# Swapping side chains on a minibinder for a Luteitalea HTH protein

The starting design was an 84-residue helical minibinder that laid its second and third helices against an HTH araC/xylS-type domain-containing protein from unclassified Luteitalea. None of these binders was made or tested; all structures and binding effects are predictions.

Target sequence: MEAAVRQAATFVEANAEQPMSVDDIASACGLHVRTLYRNFNSEFRLSPKRYLRRCRLDRIRADLLVARPGLTVTTVAIRHGVTHLGRFAREYAAAFGEPPSATLRRAREAIGAPGAALAPTLPSGQ

Starting design: GEGLAFDAKELLKELKEFAKKYKGKSPDAYNTVKLMKNDFDSLAKMAKKVPDEEKEEFKESFKELKKFAKKYKKYFEEEEEDDD

Folding the sequences together gives this model.
Amino acid sequence: MEAAVRQAATFVEANAEQPMSVDDIASACGLHVRTLYRNFNSEFRLSPKRYLRRCRLDRIRADLLVARPGLTVTTVAIRHGVTHLGRFAREYAAAFGEPPSATLRRAREAIGAPGAALAPTLPSGQ
Amino acid sequence: GEGLAFDAKELLKELKEFAKKYKGKSPDAYNTVKLMKNDFDSLAKMAKKVPDEEKEEFKESFKELKKFAKKYKKYFEEEEEDDD
């Protein structure tokens, strides 16, 4: 029941930036594909591939909020395994209530705004 | 640094025309071009606001984005597949 779904979710999370088929996910948890879909929908209300795309969305958002100089939405998305940028943009907006460009713009404005001197900034990693 | 928007000018014109062509046929192609155009505009705007010694990361990002955009028509047309 939940153990196989948890194993599948862990596999998806561990490999989120790699190409991944539904067959790969099913094999990793020992389930037939139809059972995998049913269990994922029951637990997460998402298909396995939509769960993978949500993992990628979360990671992309985290990078956008760090807002390193020269970062672009396109290159961050591709780096995290996105293959369909248009679908990514729609799903990102649905998940977070704003387009990814707005997330990056707000993060940059918070760092570079006149009032940013009043808030701590994160180390760049340089 | 001021030349970053200039270097991309012809490519952005092609992307704009591509977006118009597919606006009613492929919402995903339209959204992809719109996203890339926004990235080019934002990168150029930010690069104007930083000292010259900080512009190198923007130049690298511009080159990556140009490389992807130049290949986009081929990439999108060949690799448009449903991941679901």

On binder helix 2, Asp39 hydrogen-bonded to target Val73 and Thr74, while Leu35 nestled against those residues and target Phe88. Helix 3 added nonpolar contacts through Phe58, Leu65 and Phe68. Binder Asp28 and Asp83 formed salt bridges with target Arg90 and Arg87, respectively. Each candidate was built on the running best, initially this design.

## Asp39→Met and Glu79→His

With Asp39→Met and Glu79→His, the candidate scored far below the start. It could not be placed reliably on the target. Methionine cannot reproduce aspartate's hydrogen bonds to target Val73 and Thr74, a likelier cause than changing the binder's tail residue Glu79, which only grazed target His84.

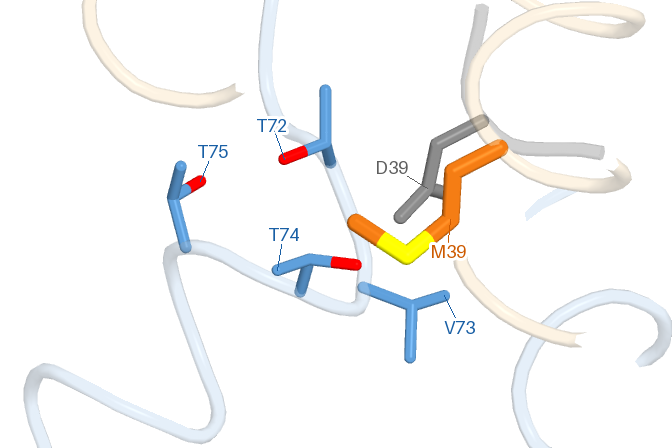
Asp39→Met overlaid on the earlier pose near target Thr72, Val73, Thr74 and Thr75, with the old side chain gray, the new one orange and target residues blue. Throughout, dashed lines are the polar contacts of just the one model drawn; the text counts only contacts that most of the models share.

## Phe68→Met and Glu81→Asp

Phe68→Met and Glu81→Asp left the modelled interaction about the same and were not kept. On helix 3, methionine retained the ring's contacts with target Thr74 and Ile78 but lost target Leu85. Binder Tyr72 picked up that leucine, perhaps compensating. Tail position 81 made no lasting contact either way.

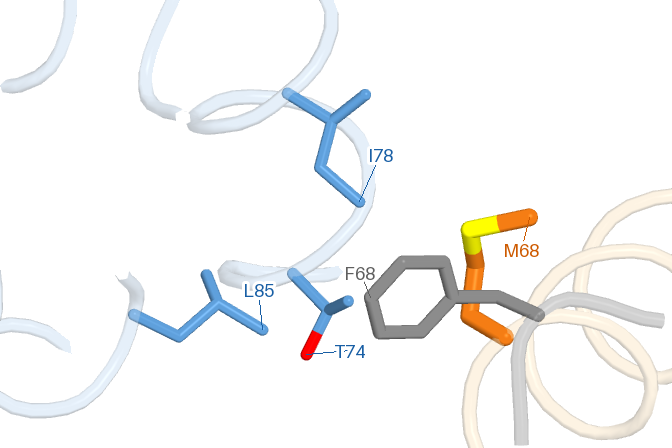
Phe68→Met beside target Thr74, Ile78 and Leu85.

## Met36→Phe and Asp39→Ala

The helix 2 swaps Met36→Phe and Asp39→Ala were expected to reduce affinity sharply. No trustworthy complex emerged. Met36 had only brushed target Thr74, so suspicion fell on alanine, whose methyl group cannot accept hydrogen bonds, although the bulkier phenylalanine may have contributed.

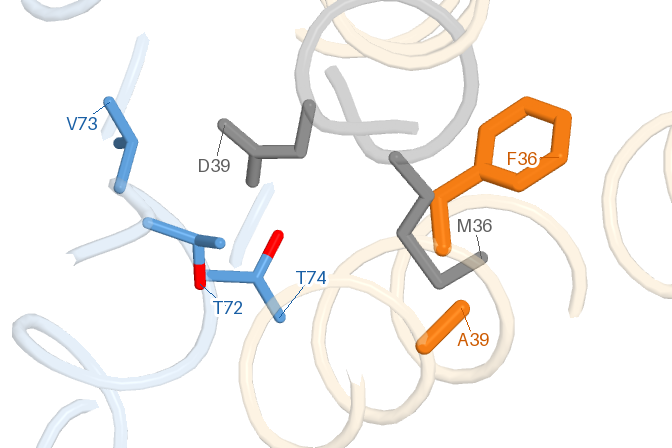
Asp39→Ala and Met36→Phe overlaid on the earlier pose, with target Thr72, Val73 and Thr74.

## Leu35→Ser and Asp39→Leu

The modelled interaction got much weaker with Leu35→Ser and Asp39→Leu. The new contacts were uncertain, but both swaps looked chemically mismatched. Small, polar serine replaced the leucine packed against target Val73, Thr74 and Phe88, while a hydrocarbon replaced the carboxylate facing the target backbone.

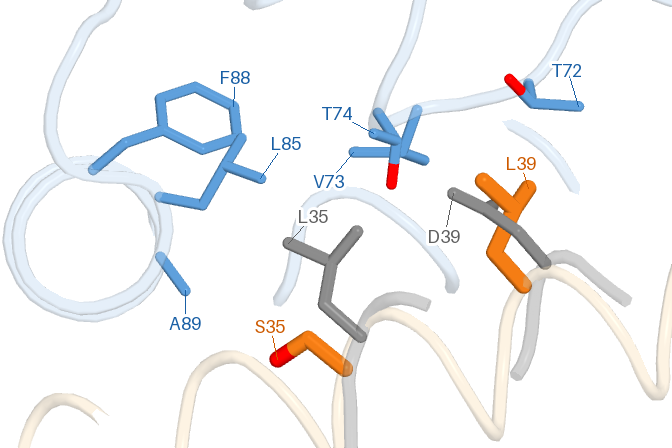
Asp39→Leu and Leu35→Ser overlaid on the earlier pose, with target residues including Val73, Thr74 and Phe88.

## Leu35→Phe and Asp83→Val

Leu35→Phe with Asp83→Val was computed to be unfavorable, and the binder's placement became doubtful. A rigid ring may fit poorly beside target Phe88, and valine in the tail cannot form a salt bridge with target Arg87. Either could explain the decline.

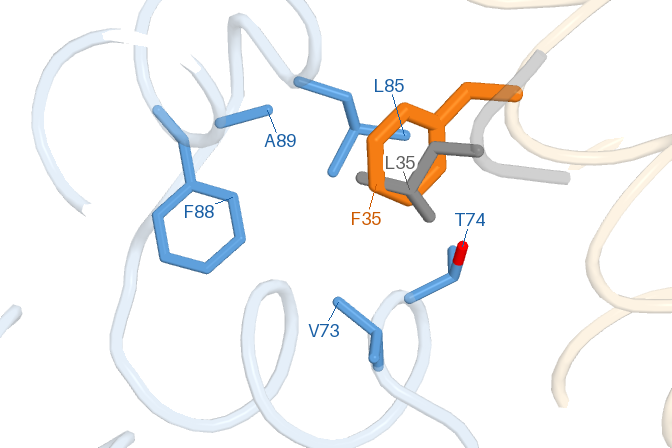
Leu35→Phe among target Val73, Thr74, Leu85, Phe88 and Ala89.

## Glu57→Val and Asp83→Trp

The candidate carrying Glu57→Val and Asp83→Trp scored far below the running best and lacked a dependable pose. Glu57, on helix 3, had merely skimmed target Pro69, whereas Asp83 had paired with target Arg87. Trading two acids for hydrophobic groups plausibly suited this arginine-rich surface badly.

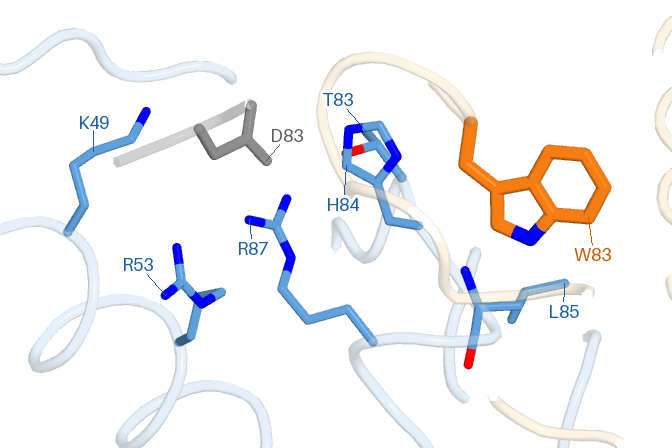
Asp83→Trp overlaid on the earlier pose, with target residues including Arg53, His84 and Arg87.

## Asp28→Glu and Asp83→Glu

Together, Asp28→Glu and Asp83→Glu weakened the modelled interaction. Both swaps kept the charge and added a methylene, one on helix 2 and one in the tail. The extra reach might have disturbed the salt bridges to target Arg90 and Arg87, but the structure was too uncertain to tell.

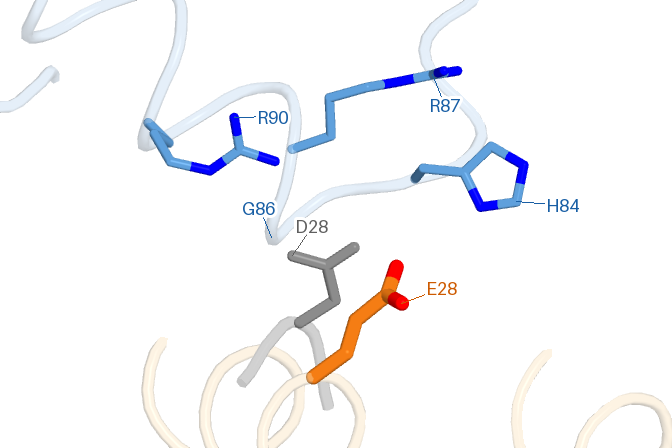
Asp28→Glu near target His84, Gly86, Arg87 and Arg90.

## Asp28→Glu and Tyr75→Lys

Pairing Asp28→Glu with Tyr75→Lys was computed to be strongly unfavorable. No clear binding arrangement was found. Tyr75, on helix 4, had made only glancing contact with target Thr83, but lysine removed aromatic surface and added a positive charge that the target's arginines may have repelled.

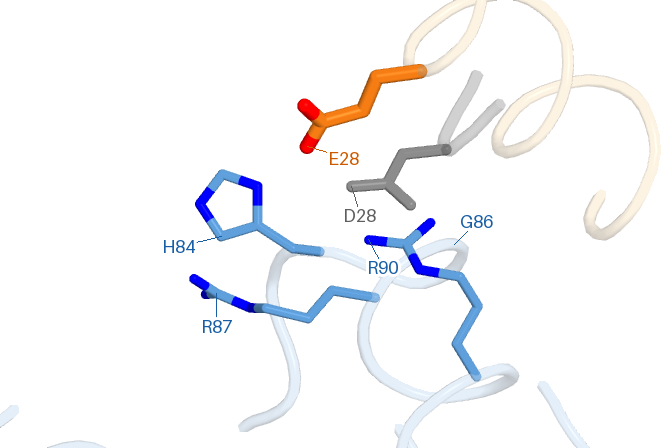
Asp28→Glu with target His84, Gly86, Arg87 and Arg90.

## Phe58→Gln and Leu65→Trp

On helix 3, Phe58→Gln and Leu65→Trp were expected to reduce affinity greatly. Phe58 had covered target Pro69 and Gly70, and Leu65 had met target Thr74. Lost nonpolar packing or crowding by tryptophan could be responsible, though no reliable pose was available to check.

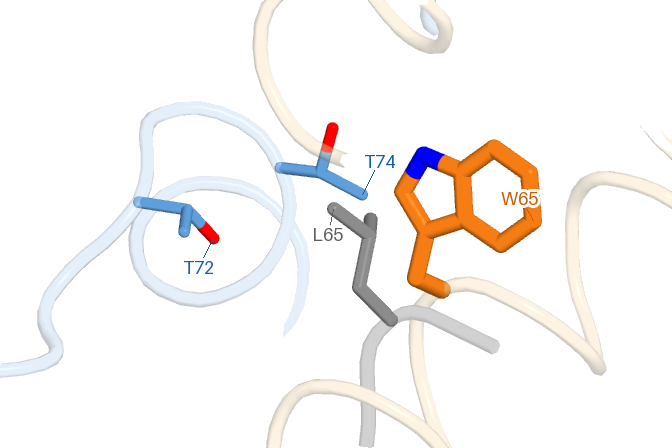
Leu65→Trp beside target Thr72 and Thr74.

## Met36→Trp and Glu80→Thr

Met36→Trp plus Glu80→Thr scored below the running best. Tryptophan pressed against target Thr74 and Leu85, where methionine had hardly reached the threonine, and tail position 80 had no stable partner before or after. The added packing did not explain the decline.

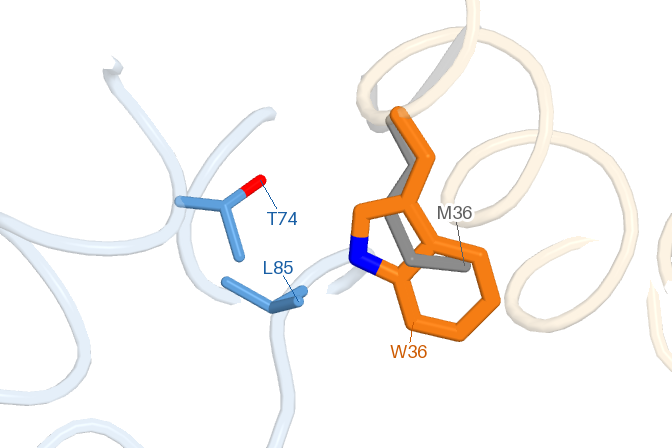
Met36→Trp beside target Thr74 and Leu85.

## Glu53→Ser and Glu79→Asp

With Glu53→Ser and Glu79→Asp, the modelled interaction got stronger, and this candidate became the running best. Position 53 on helix 3 stayed out of the interface. In the tail, Asp79 brushed target His84 as glutamate had, and also grazed target Arg87. Such faint contacts offered little explanation.

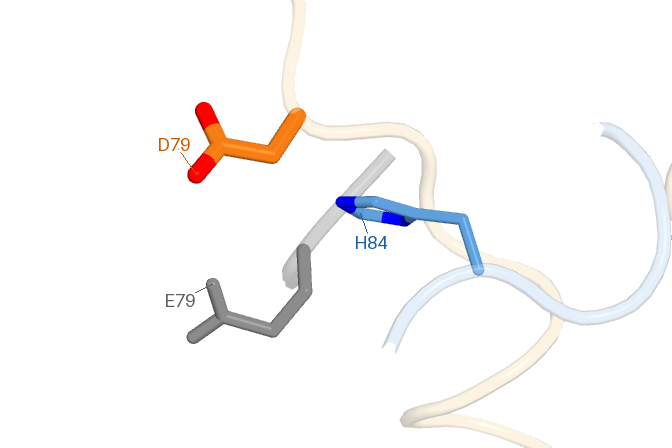
Glu79→Asp near target His84, with the old binder overlaid on the new pose.

## Leu43→Ala and Phe68→Leu

Leu43→Ala and Phe68→Leu scored far below the new running best, leaving the pose unresolved. Leu43 on helix 2 had rested on target Gly70 and Thr72, and Phe68 on target Ile78. Shrinking both probably stripped packing from the two main helices at once.

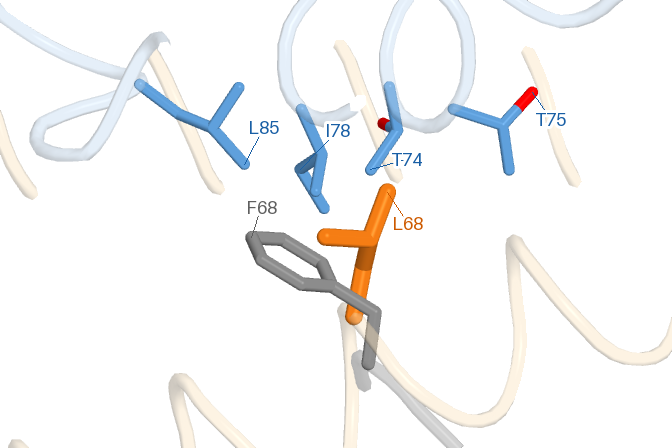
Phe68→Leu overlaid on the earlier pose, with target Thr74, Thr75, Ile78 and Leu85.

## Asn31→His and Asp84→Phe

A large reduction in affinity was predicted for Asn31→His with Asp84→Phe. Asn31 on helix 2 had scarcely met target Gly86, and the binder's terminal Asp84 had no persistent partner. Those contacts did not account for the loss, and the candidate's own placement was unreliable.

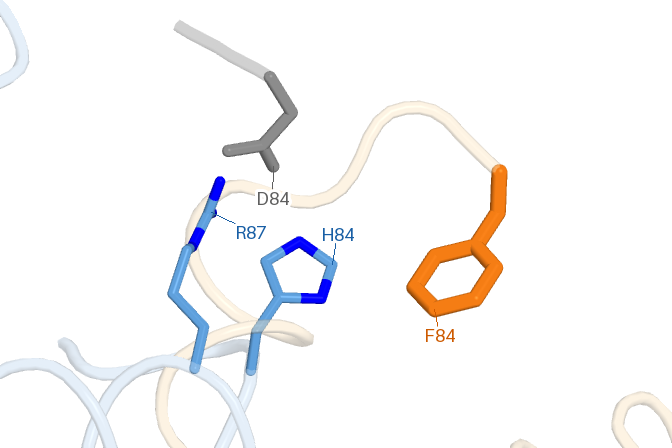
Asp84→Phe overlaid on the earlier pose, with target His84 and Arg87.

## Glu14→Leu and Met46→Glu

Glu14→Leu and Met46→Glu were expected to enhance affinity, and both were carried forward. On helix 2, Glu46 lay against target Arg108 just as methionine had. Opposite charges may have helped, although no salt bridge appeared. Position 14 on helix 1 stayed clear of the target, but an indirect contribution remained possible.

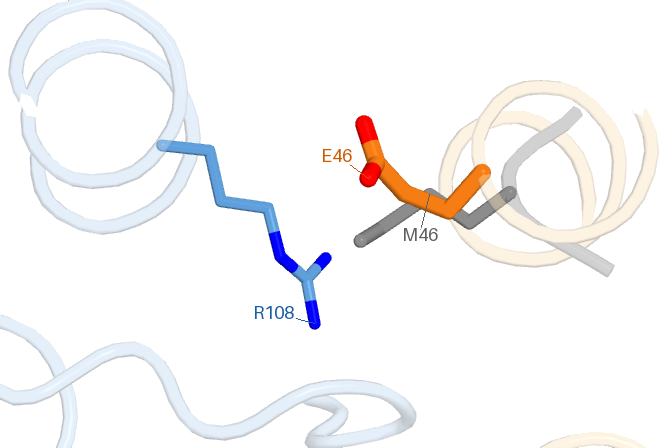
Met46→Glu beside target Arg108.

## Asp28→Glu and Phe58→Tyr

Asp28→Glu with Phe58→Tyr scored about level with the running best and was set aside. Glu28 kept the salt bridge to target Arg90 and contact with target His84, but lost target Gly86. Tyrosine covered target Pro69 and Gly70 as phenylalanine had. Glu28 thus seemed tolerable here, suggesting that its earlier losses depended on the accompanying swaps or background.

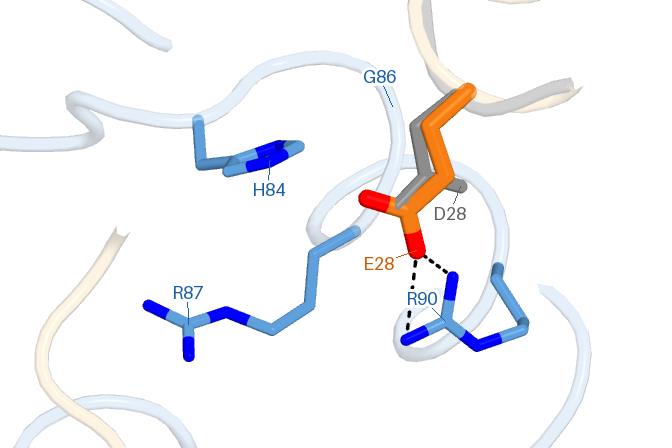
Asp28→Glu alongside target His84, Gly86, Arg87 and Arg90.

## Phe58→Ile and Glu78→Asp

Predicted affinity hardly moved with Phe58→Ile and Glu78→Asp, so neither was kept. Isoleucine lost target Pro69 and only skimmed target Gly70. Meanwhile, tail position 78 came into light contact with target His84, and binder Asn38 gained a hydrogen bond to target Ser101, possibly offsetting the lost packing.

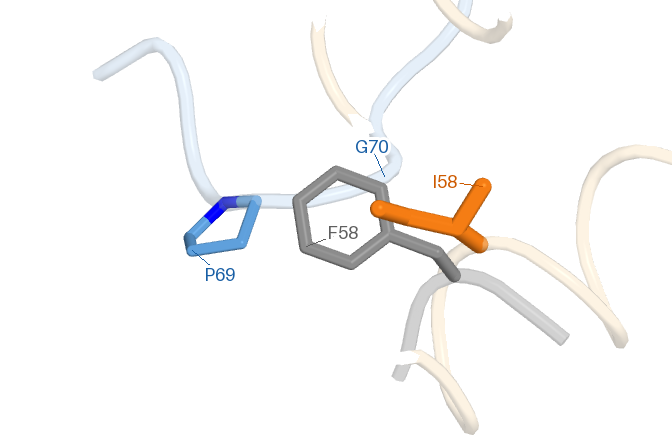
Phe58→Ile beside target Pro69 and Gly70.

## Leu35→Tyr and Asp39→Met

Leu35→Tyr and Asp39→Met made the modelled interaction far weaker, with no convincing fit to the target. Once again, the carboxylate that had bonded to target Val73 and Thr74 was gone. Tyrosine may also have been too large or polar for leucine's place beside target Phe88.

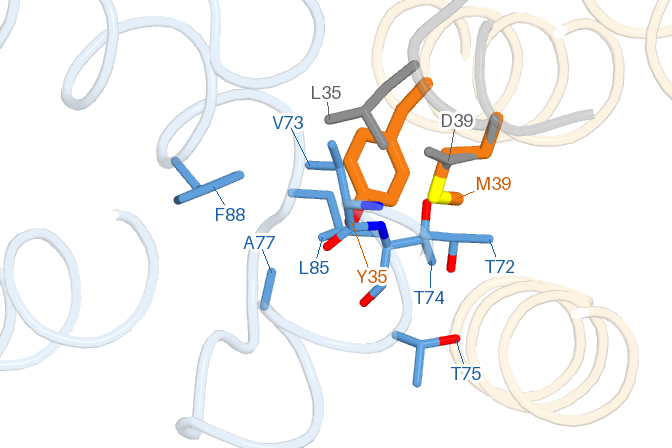
Leu35→Tyr and Asp39→Met overlaid on the earlier pose, with target residues including Val73, Thr74 and Phe88.

## Glu10→Ile and Ser61→Ala

The combination of Glu10→Ile and Ser61→Ala was computed to be unfavorable. On helix 3, alanine still touched target Gly70 but lacked the hydroxyl that had hydrogen-bonded to its backbone. That loss was the likelier cause, since position 10 on helix 1 remained outside the interface.

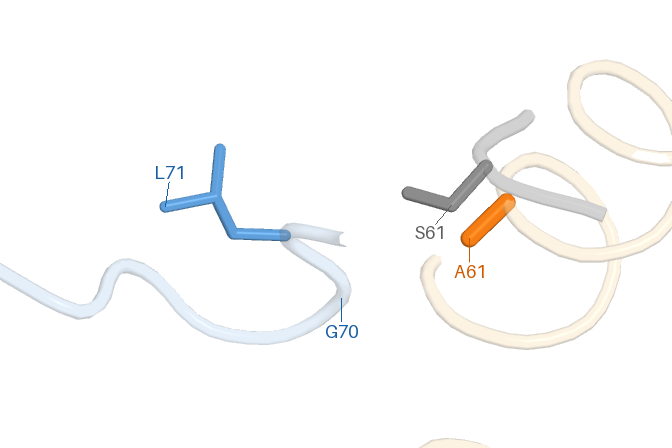
Ser61→Ala beside target Gly70 and Leu71.

## Thr32→Ala and Lys74→Gln

The candidate with Thr32→Ala and Lys74→Gln scored above the running best and replaced it. On helix 2, alanine kept contact with target Leu85 but gave up a hydrogen bond to the backbone of target Gly86. On helix 4, Gln74 grazed target Thr83 as lysine had.

Elsewhere, binder Leu65 gained packing against target Thr72 and binder Phe76 against target Leu85, while binder Ser61 lost its packing against target Gly70. A subtle reseating or the removal of a positive charge may have outweighed the lost bond.

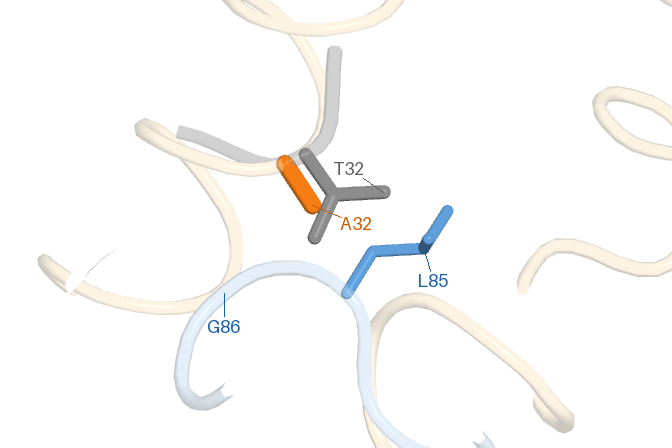
Thr32→Ala beside target Leu85 and Gly86.

## The resulting design

The overall best carried Glu14→Leu, Thr32→Ala, Met46→Glu, Glu53→Ser, Lys74→Gln and Glu79→Asp. It scored far above the start, and its interface was predicted with confidence.

Final sequence: GEGLAFDAKELLKLLKEFAKKYKGKSPDAYNAVKLMKNDFDSLAKEAKKVPDSEKEEFKESFKELKKFAKKYKQYFEEDEEDDD

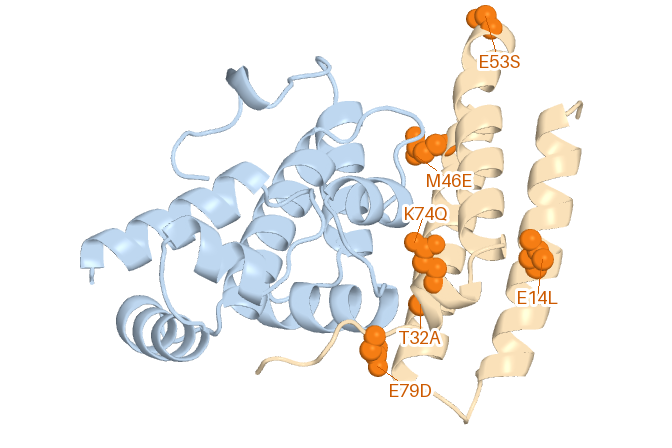
The whole final complex, with the target pale blue, the binder pale orange and side chains that differ from the start as orange spheres.

## What this target wants from a binder

Because swaps came in pairs, preferences at single positions are inferences. Most consistently, the predictions favored aspartate at binder position 39, accepting hydrogen bonds from target Val73 and Thr74. Every candidate with a nonpolar replacement scored far lower. They also favored leucine at 35 against target Val73 and Phe88, and a serine hydroxyl at 61 for the backbone of target Gly70.

Around these, binder Leu43, Leu65 and Phe68 supplied nonpolar packing, joined in the final model by Tyr75 and Phe76. There was some latitude: methionine was tolerated at 68, tyrosine or isoleucine at 58, and alanine sufficed at 32.

At the edges, the predictions favored acids facing arginines. In the final model, binder Asp28 met target Arg90, binder Glu46 met target Arg108 and binder Glu64 met target Arg79, while the tail's Glu80, Asp83 and Asp84 collectively engaged target Arg87, Arg53 and Arg50. The changes to avoid, by these predictions, are removing the carboxylate at 39, forcing large rings into binder positions 35, 36 or 65, shrinking several packing residues together, and making the acidic tail hydrophobic.